The target was nucleoside 2-deoxyribosyltransferase.

Target sequence: MAQIYIASPFFSPEQVTRVTQLEEALAQNPTVTDFYSPRLHQDAQAEQFTKTWATEIFHRDMAQIAAAQVIVTVLDFEAKNLDSGTAYELGVATMRDLPIIALQEKDEAVNLMITESLHWYTKQVSDFETYDFQQLPKGDFIGEIL

Starting minibinder: GFDLDDPEDKELYELYLELREKLLKAAKSEEIKAEIEEYFDQIDEGNFSQADKRFLIKYGYFRFYYNYIQ

Predicted structure:
Amino acid sequence: MAQIYIASPFFSPEQVTRVTQLEEALAQNPTVTDFYSPRLHQDAQAEQFTKTWATEIFHRDMAQIAAAQVIVTVLDFEAKNLDSGTAYELGVATMRDLPIIALQEKDEAVNLMITESLHWYTKQVSDFETYDFQQLPKGDFIGEIL
Amino acid sequence: GFDLDDPEDKELYELYLELREKLLKAAKSEEIKAEIEEYFDQIDEGNFSQADKRFLIKYGYFRFYYNYIQ
């Protein structure tokens, strides 16, 4: 059973819908101990979208990455572009040797630094209901590489 | 949607309408107006939690406001 950090944008209704479906799939997975989804923890003492708020969120999210055993990420964002905050977190995860398990429902090309950092990849959010987070089977990125 | 019988949803809906209208009045092109409408319409059409609606409304205002200053 695994402690998961979710690296995903939630800056549009589509993005919120996608990451919510991912969270629901993980909640049904018996190999998942718990997950931290930054979207679900937007309660900071400082007012949202201020500098103080940004500092508070950054330190909290970094602490949660440090505590995680697995990173689950959503690569989908706006056309052709991965979310920069997500990319930053994946870089941190790679340097910490954390396995990165990726969802990409769309077909946009993904930068090689991201594709080569992945432990497992799927285009189906429902796969997260059954992926064995204890055994962590490895799988290749099968999409288009930039 | 918003459940107007819920006081927090009613407050969020009033904020939603206020910020949406401010952006539409400031928009300089029909393309920008359409982007604002699509984003905000998706909030109303969806079934998001109060926390999600609050975040999306505020972030949407910030995002589109910044784009119009540019």
């Amino acid at each position: 059973m695994a402690q998961i950090y979710i690296a995903s944008p939630f800056f549009s209704p589509e993005q919120v819908t996608r990451v919510t479906q991912l969270e629901e799939a993980l909640a049904q997975n018996p190999t998942v101990t718990d997950f931290y989804s930054p979207r679900l923890h937007q309660d900071a003492q400082a007012e949202q979208f201020t500098k103080t708020w940004a500092t508070e969120i950054f330190h909290r999210d970094m602490a949660q990455i440090a505590a995680a055993q697995v990173i689950v990420t959503v690569l989908d964002f706006e056309a052709k572009n991965l979310d920069s905050g997500t990319a930053y977190e994946l870089g941190v995860a790679t340097m910490r040797d954390l396995p990165i398990i990726a969802l990409q429902e769309k077909d946009e090309a993904v930068n090689l630094m991201i594709t080569e950092s992945l432990h497992w990849y799927t285009k189906q959010v429902s796969d997260f209901e059954t992926y064995d987070f204890q055994q962590l089977p490895k799988g290749d990125f099968i999409g288009e590489i930039l | 949607g918003f459940d107007l019988d819920d006081p927090e949803d009613k407050e969020l809906y009033e904020l939603y309408l206020e910020l949406r209208e401010k952006l539409l009045k400031a928009a300089k092109s029909e393309e920008i107006k359409a982007e604002i409408e699509e984003y905000f319409d998706q909030i109303d059409e969806g079934n998001f939690s109060q926390a999600d609606k609050r975040f999306l409304i505020k972030y949407g205002y910030f995002r589109f406001y910044y784009n119009y200053i540019q």

All structures and binding changes described here came from a computational prediction of each mutant's interface, and none was measured.

## Mutant 1

The first mutation was Y to L at position 39, in the binder's second helix, where tyrosine lay against target S12 and P13. Our model estimated that binding was about unchanged, and the starting design was retained. L39 touched only P13, suggesting that the aromatic ring contributed little.

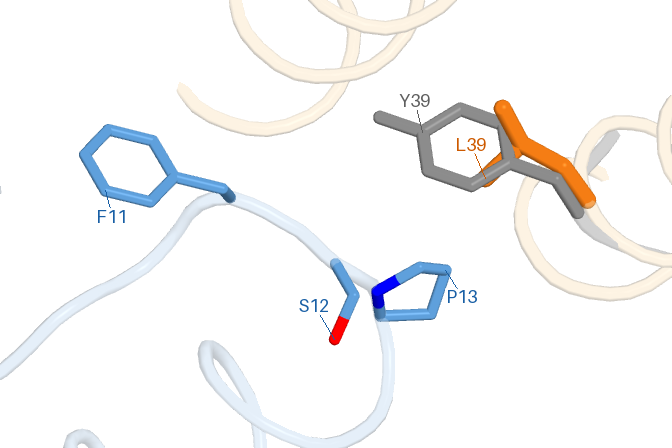
Y to L at position 39 beside target F11, S12 and P13, with the old side chain gray, the new one orange and target residues blue. Only one of the repeated predictions is pictured each time, with dashes for its possible hydrogen bonds; the discussion ignores those that don't recur across predictions.

## Mutant 2

This mutant combined L to E at position 19, Y to H at 39 and F to R at 62. Of the original residues, only Y39 had steady target contacts, with S12 and P13. The combination was predicted to favor binding and became the best design so far. E19, in the first helix, made no steady contact, and H39 only grazed target F11, S12 and P13. R62, in the third helix, rested on target F49. Arginine pairs well with aromatic rings, but its contribution was not isolated here.

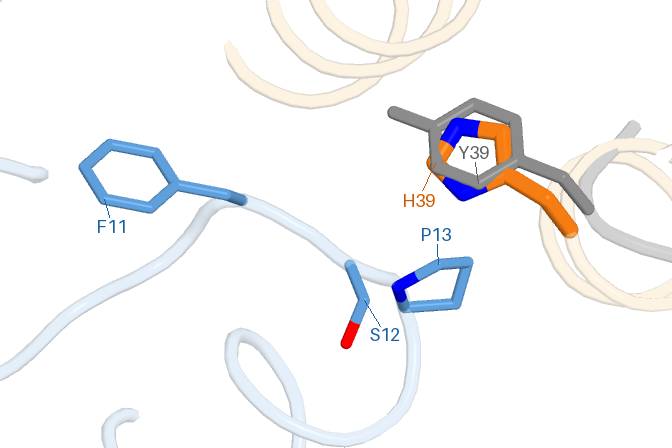
Y to H at position 39 beside target F11, S12 and P13.

## Mutant 3

Q to G at position 42 removed a second-helix side chain that lay against target P13. Predicted affinity improved, and the mutation was carried forward. G42 hardly reached P13, so the benefit may have come from relieving crowding.

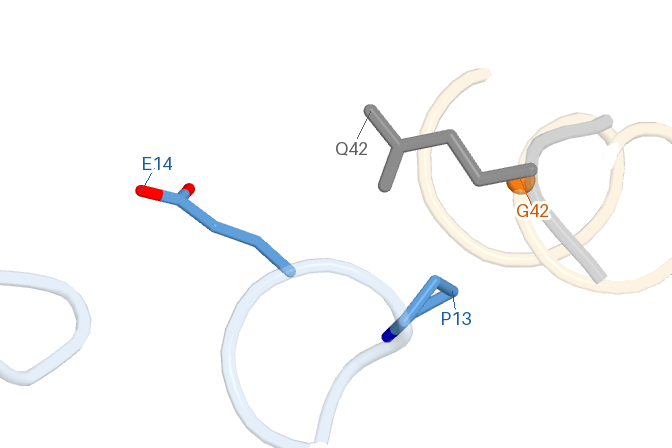
Q to G at position 42 near target P13 and E14.

## Mutant 4

L to M at position 56 accompanied R to H at 63, both in the third helix. L56 had covered target F11, S12, P13 and V16, while R63 formed a salt bridge with target E78. These mutations yielded a tighter predicted binder, which became the best design so far. M56 kept leucine's partners, and H63 had no steady contact. Binder H39 now met target S12, and binder F55 reached target W53. Flexible methionine may have let the helix settle better, although either mutation could have been responsible.

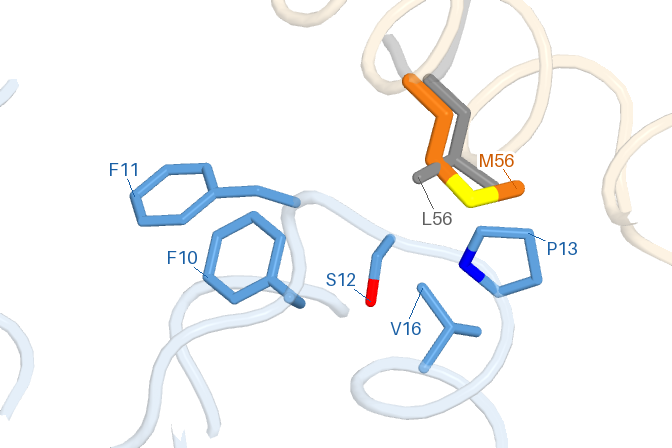
L to M at position 56 among target F10, F11, S12, P13 and V16.

## Mutant 5

D to L at position 52 was paired with M to Q at 56. D52, in the third helix, had touched target V16, formed a salt bridge with target R39 and hydrogen-bonded to target Q42. M56 had covered target F11, S12, P13 and V16. The mutant was predicted to bind far worse and was discarded. No reliable binding arrangement emerged, plausibly because a charge pair was removed while a polar amide entered a largely nonpolar patch.

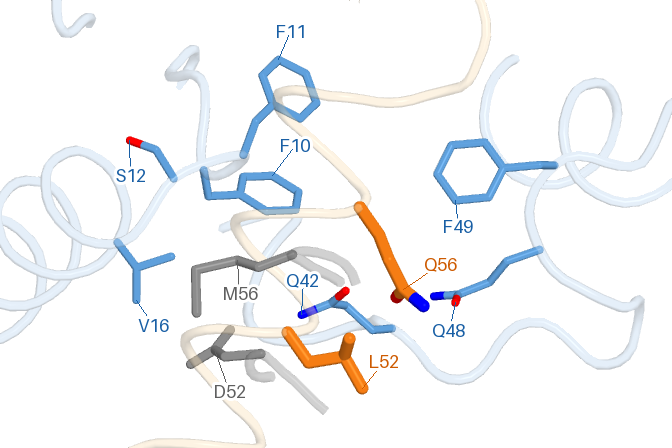
D to L at 52 and M to Q at 56, overlaid on the earlier pose, with target F10, F11, V16 and Q42.

## Mutant 6

D to Q at position 52 and F in place of R at 62 altered the binder's partners for target R39 and F49, respectively. Due to these mutations, the modelled interaction was greatly undermined, and neither was kept. Q52 hydrogen-bonded to the target F10 backbone but lacked the salt bridge, while F62 still touched F49. Binder M56 lost target V16, and binder E38 approached the similarly charged target E14. The electrostatics probably became less favorable.

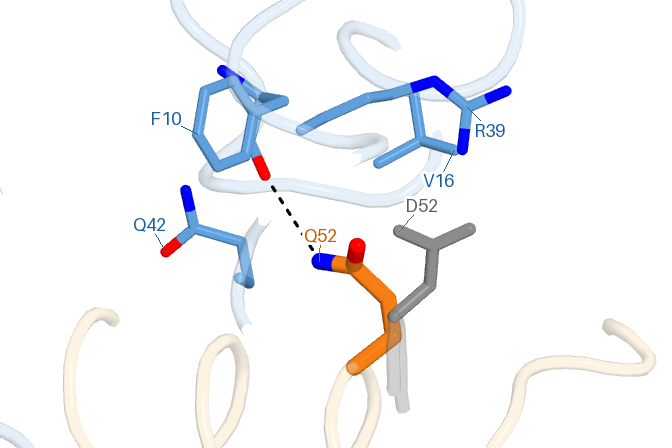
D to Q at position 52 with target F10, V16, R39 and Q42.

## Mutant 7

F to N at position 48 came with A to Y at 51. F48, in a binder loop, had rested on target P13 and V16, while A51 only brushed target Q42. Our model estimated that binding diminished sharply, and the mutant was dropped. N48 scarcely touched V16. Y51 hydrogen-bonded to target Q42 and met target Q48, but binder D52 lost its packing and its hydrogen bond. New contacts apparently could not offset the disrupted ones.

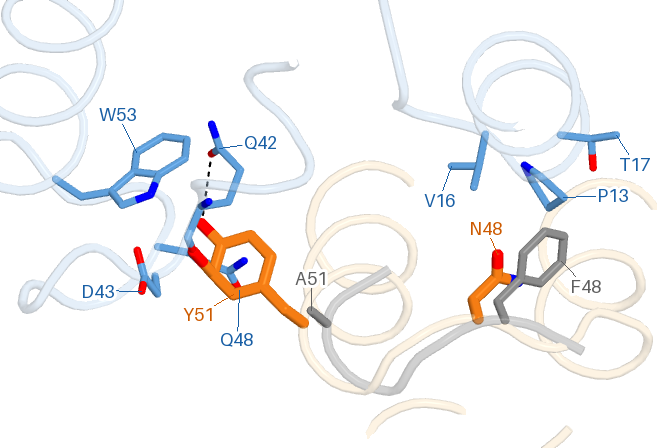
F to N at 48 and A to Y at 51 with target P13, V16, Q42 and Q48.

## Mutant 8

G to I at position 42 added a branched side chain where glycine had grazed target P13. The mutation was strongly unfavorable for predicted binding and was not kept. I42 did pack against P13, but so had the original glutamine. Both fared worse than glycine, suggesting that bulk here obstructed the binder's approach.

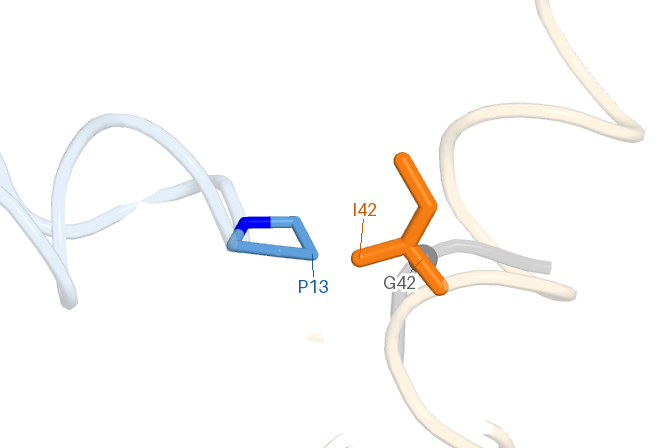
G to I at position 42 beside target P13.

## Mutant 9

The mutations were I to V at position 43, F to D at 48 and M to K at 56. All the original residues touched target P13, and F48 and M56 also met V16. Predicted affinity weakened greatly, and the mutant was set aside. The model could not place it with confidence, perhaps because charged groups are costly to bury against proline and valine.

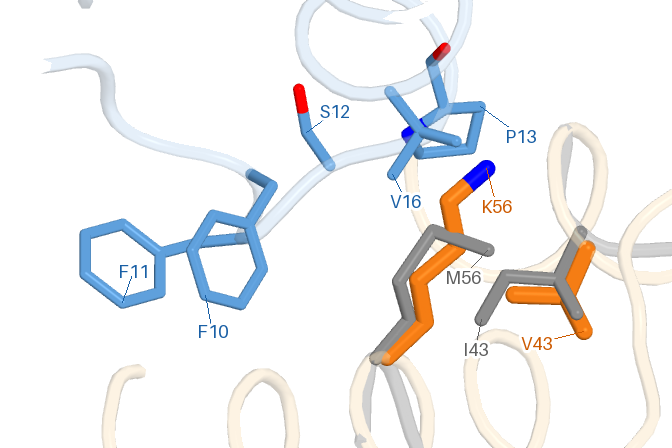
I to V at 43 and M to K at 56, overlaid on the earlier pose, with target F10, F11, S12, P13 and V16.

## Mutant 10

R to Y at position 54 replaced a third-helix residue that lightly touched target Q48. This yielded a looser predicted binder, so arginine stayed. Y54 lay against target Q48, but binder D52 lost its hydrogen bond to target Q42, possibly a poor exchange.

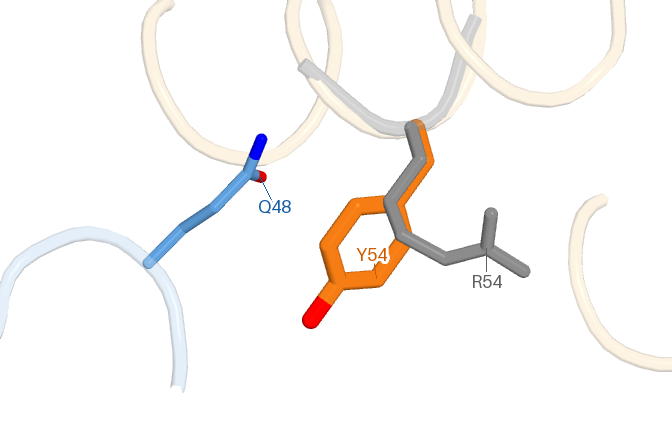
R to Y at position 54 beside target Q48.

## Mutant 11

F to Y at position 55 accompanied M to F at 56. F55 had contacted target F10, F11, Q42, F49 and W53, and M56 had spanned target F11, S12, P13 and V16. The mutant was expected to bind much worse and was discarded. F56 kept methionine's partners, but Y55 lost Q42 and W53, and binder D52 lost its packing on target R39 and its hydrogen bond. The larger side chains may have shifted the helix.

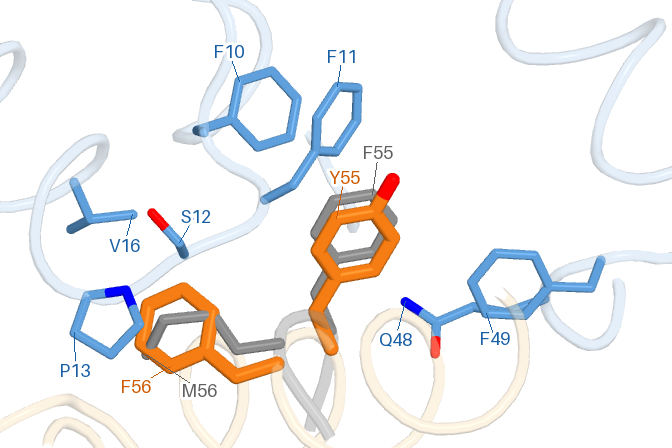
F to Y at 55 and M to F at 56 with target F10, F11, P13, V16 and F49.

## Mutant 12

F to Q at position 55 and M to E at 56 replaced the residues facing the target's aromatic cluster and its F11 to V16 stretch. With these mutations, the computed interaction was severely undermined, and neither was retained. No dependable complex was obtained. Glutamate in the nonpolar site was a plausible cause, though it was not tested alone.

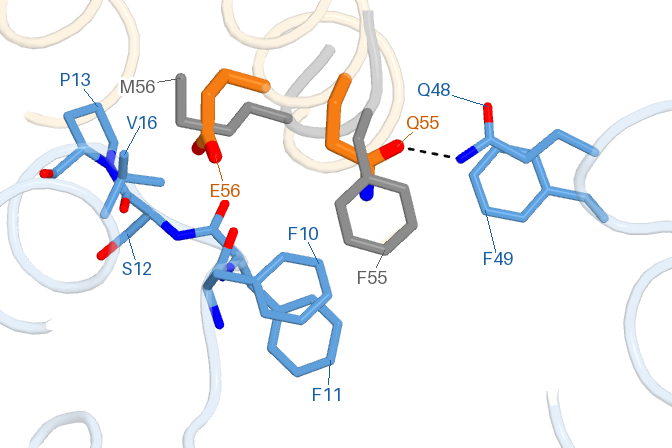
F to Q at 55 and M to E at 56 with target F10, F11, P13, V16 and F49.

## Mutant 13

Y to N at position 59 was combined with R to F at 62, in the third helix. Y59 had rested on target F11, and R62 on target F49. Our model estimated that binding fell steeply, and the mutant was dropped. Both new residues kept those partners, and binder H63 gained a hydrogen bond to target E78, so the contacts did not explain the loss.

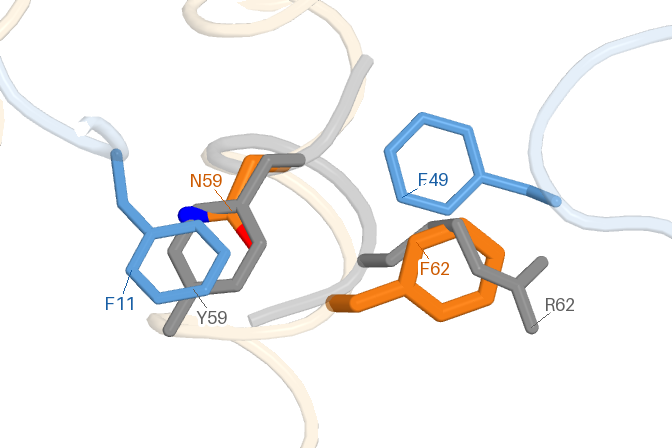
Y to N at 59 and R to F at 62 with target F11 and F49.

## Mutant 14

Y to N at position 59 was made alone, removing the ring that lay on target F11. It was predicted to be unfavorable for binding and was not kept. N59 touched target F11 and F49, but binder F55 lost target W53. A small amide probably covered these rings less well. The decline was milder than in mutant 13, implying that arginine suited position 62 better than phenylalanine.

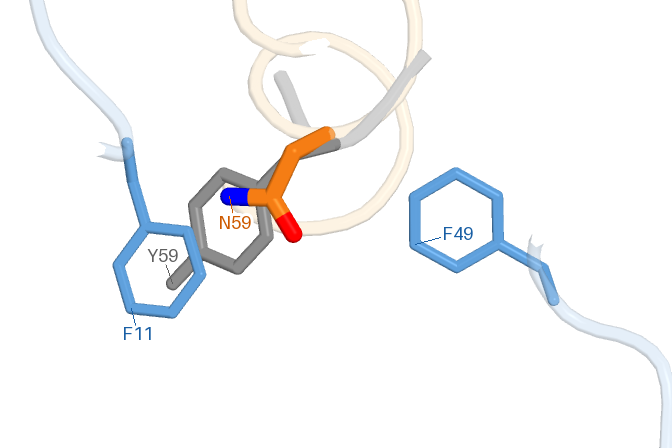
Y to N at position 59 with target F11 and F49.

## Mutant 15

F to N at position 55 and Y to R at 59 replaced the rings facing the target's aromatic cluster, both of which touched F11. Predicted affinity stayed about the same, and the best design so far was unchanged. N55 hydrogen-bonded to target Q48, R59 lay on target F11 and F49, and binder A51 met target Q42. These interactions may have compensated for the lost aromatic packing.

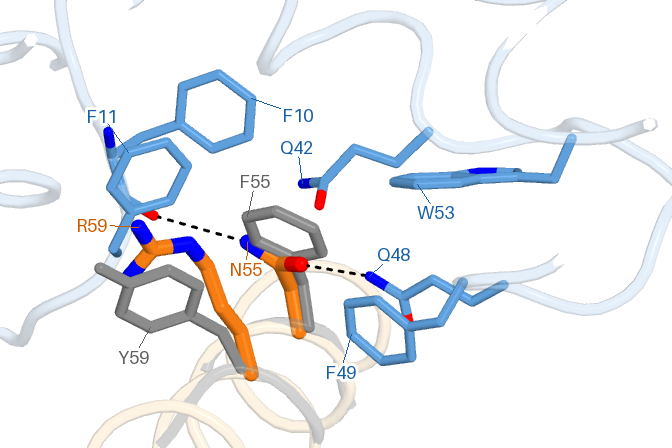
F to N at 55 and Y to R at 59 with target F10, F11, Q48, F49 and W53.

## Mutant 16

M to L at position 56 joined Y to N at 59, where both outgoing residues touched target F11. The pair yielded a much looser predicted binder and was discarded. L56 missed F11, N59 only skimmed it, and binder D52 lost its packing and hydrogen bond. The loss exceeded that in mutant 14, suggesting that methionine fitted better than leucine.

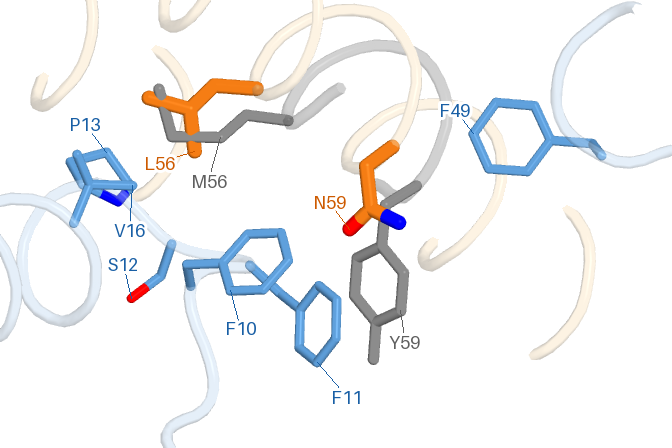
M to L at 56 and Y to N at 59 with target F11, S12, P13, V16 and F49.

## Mutant 17

Y to Q at position 59 and R to F at 62 changed the residues resting on target F11 and F49, respectively. The mutant was predicted to bind far worse and was dropped. Q59 touched both rings and F62 stayed on F49, but binder D52 lost its hydrogen bond to target Q42. As in mutant 13, an amide paired with F62 seemed a poor match for these rings.

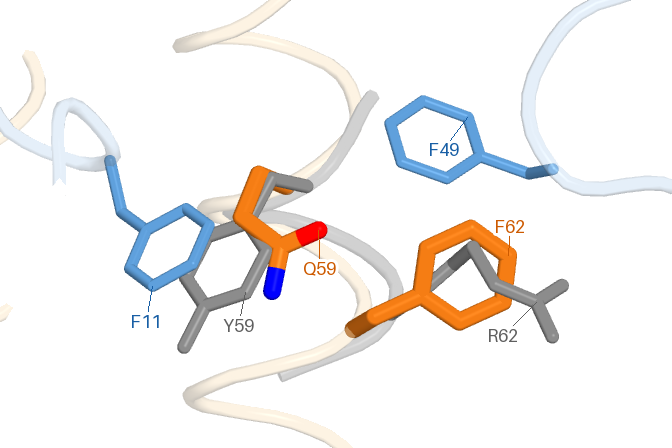
Y to Q at 59 and R to F at 62 with target F11 and F49.

## Mutant 18

F to W at position 48 accompanied D to F at 52. Both original residues touched target V16, and D52 paired with target R39. Due to these mutations, the modelled interaction was heavily undermined, and neither was kept. The binder could not be positioned reliably, perhaps through crowding and loss of the salt bridge.

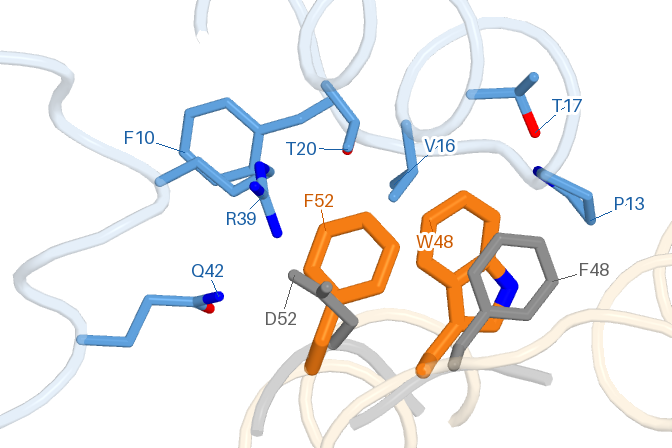
F to W at 48 and D to F at 52, overlaid on the earlier pose, with target P13, V16, R39 and Q42.

## Final design and target preferences

Mutant 4 was the best design overall, with a confidently modelled interface and far better predicted binding than the start. It carried E19, H39, G42, M56, R62 and H63.

Final sequence: GFDLDDPEDKELYELYLEEREKLLKAAKSEEIKAEIEEHFDGIDEGNFSQADKRFMIKYGYRHFYYNYIQ

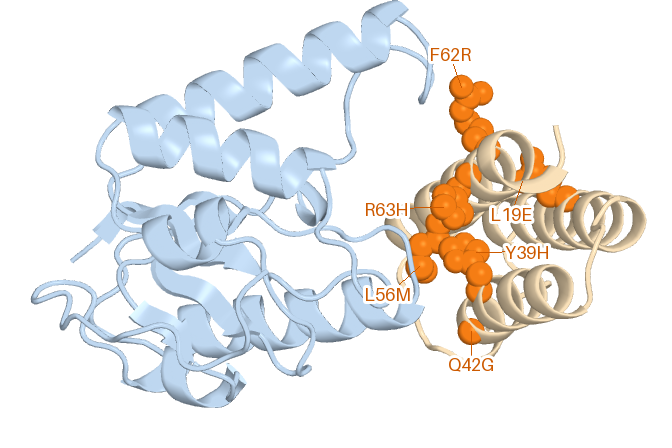
The final complex, with the target pale blue, the binder pale orange and side chains that differ from the start as orange spheres.

The predictions favored nonpolar cover for the target's F11 to V16 stretch, supplied by binder I43, F48 and especially a flexible methionine at 56. Glycine was preferred at binder position 42, and aspartate at 52 to pair with target R39. The target's aromatic cluster was matched by binder F55, Y59, K58 and R62, although N55 together with R59 served about equally well.

The predictions argued against bulk at binder position 42, tyrosine at 54, amides at 59 and phenylalanine at 62. Every mutant that replaced F48, D52 or M56 also fared far worse, though each carried more than one mutation. Added contacts were not enough in themselves, and often came at the expense of those made by binder D52.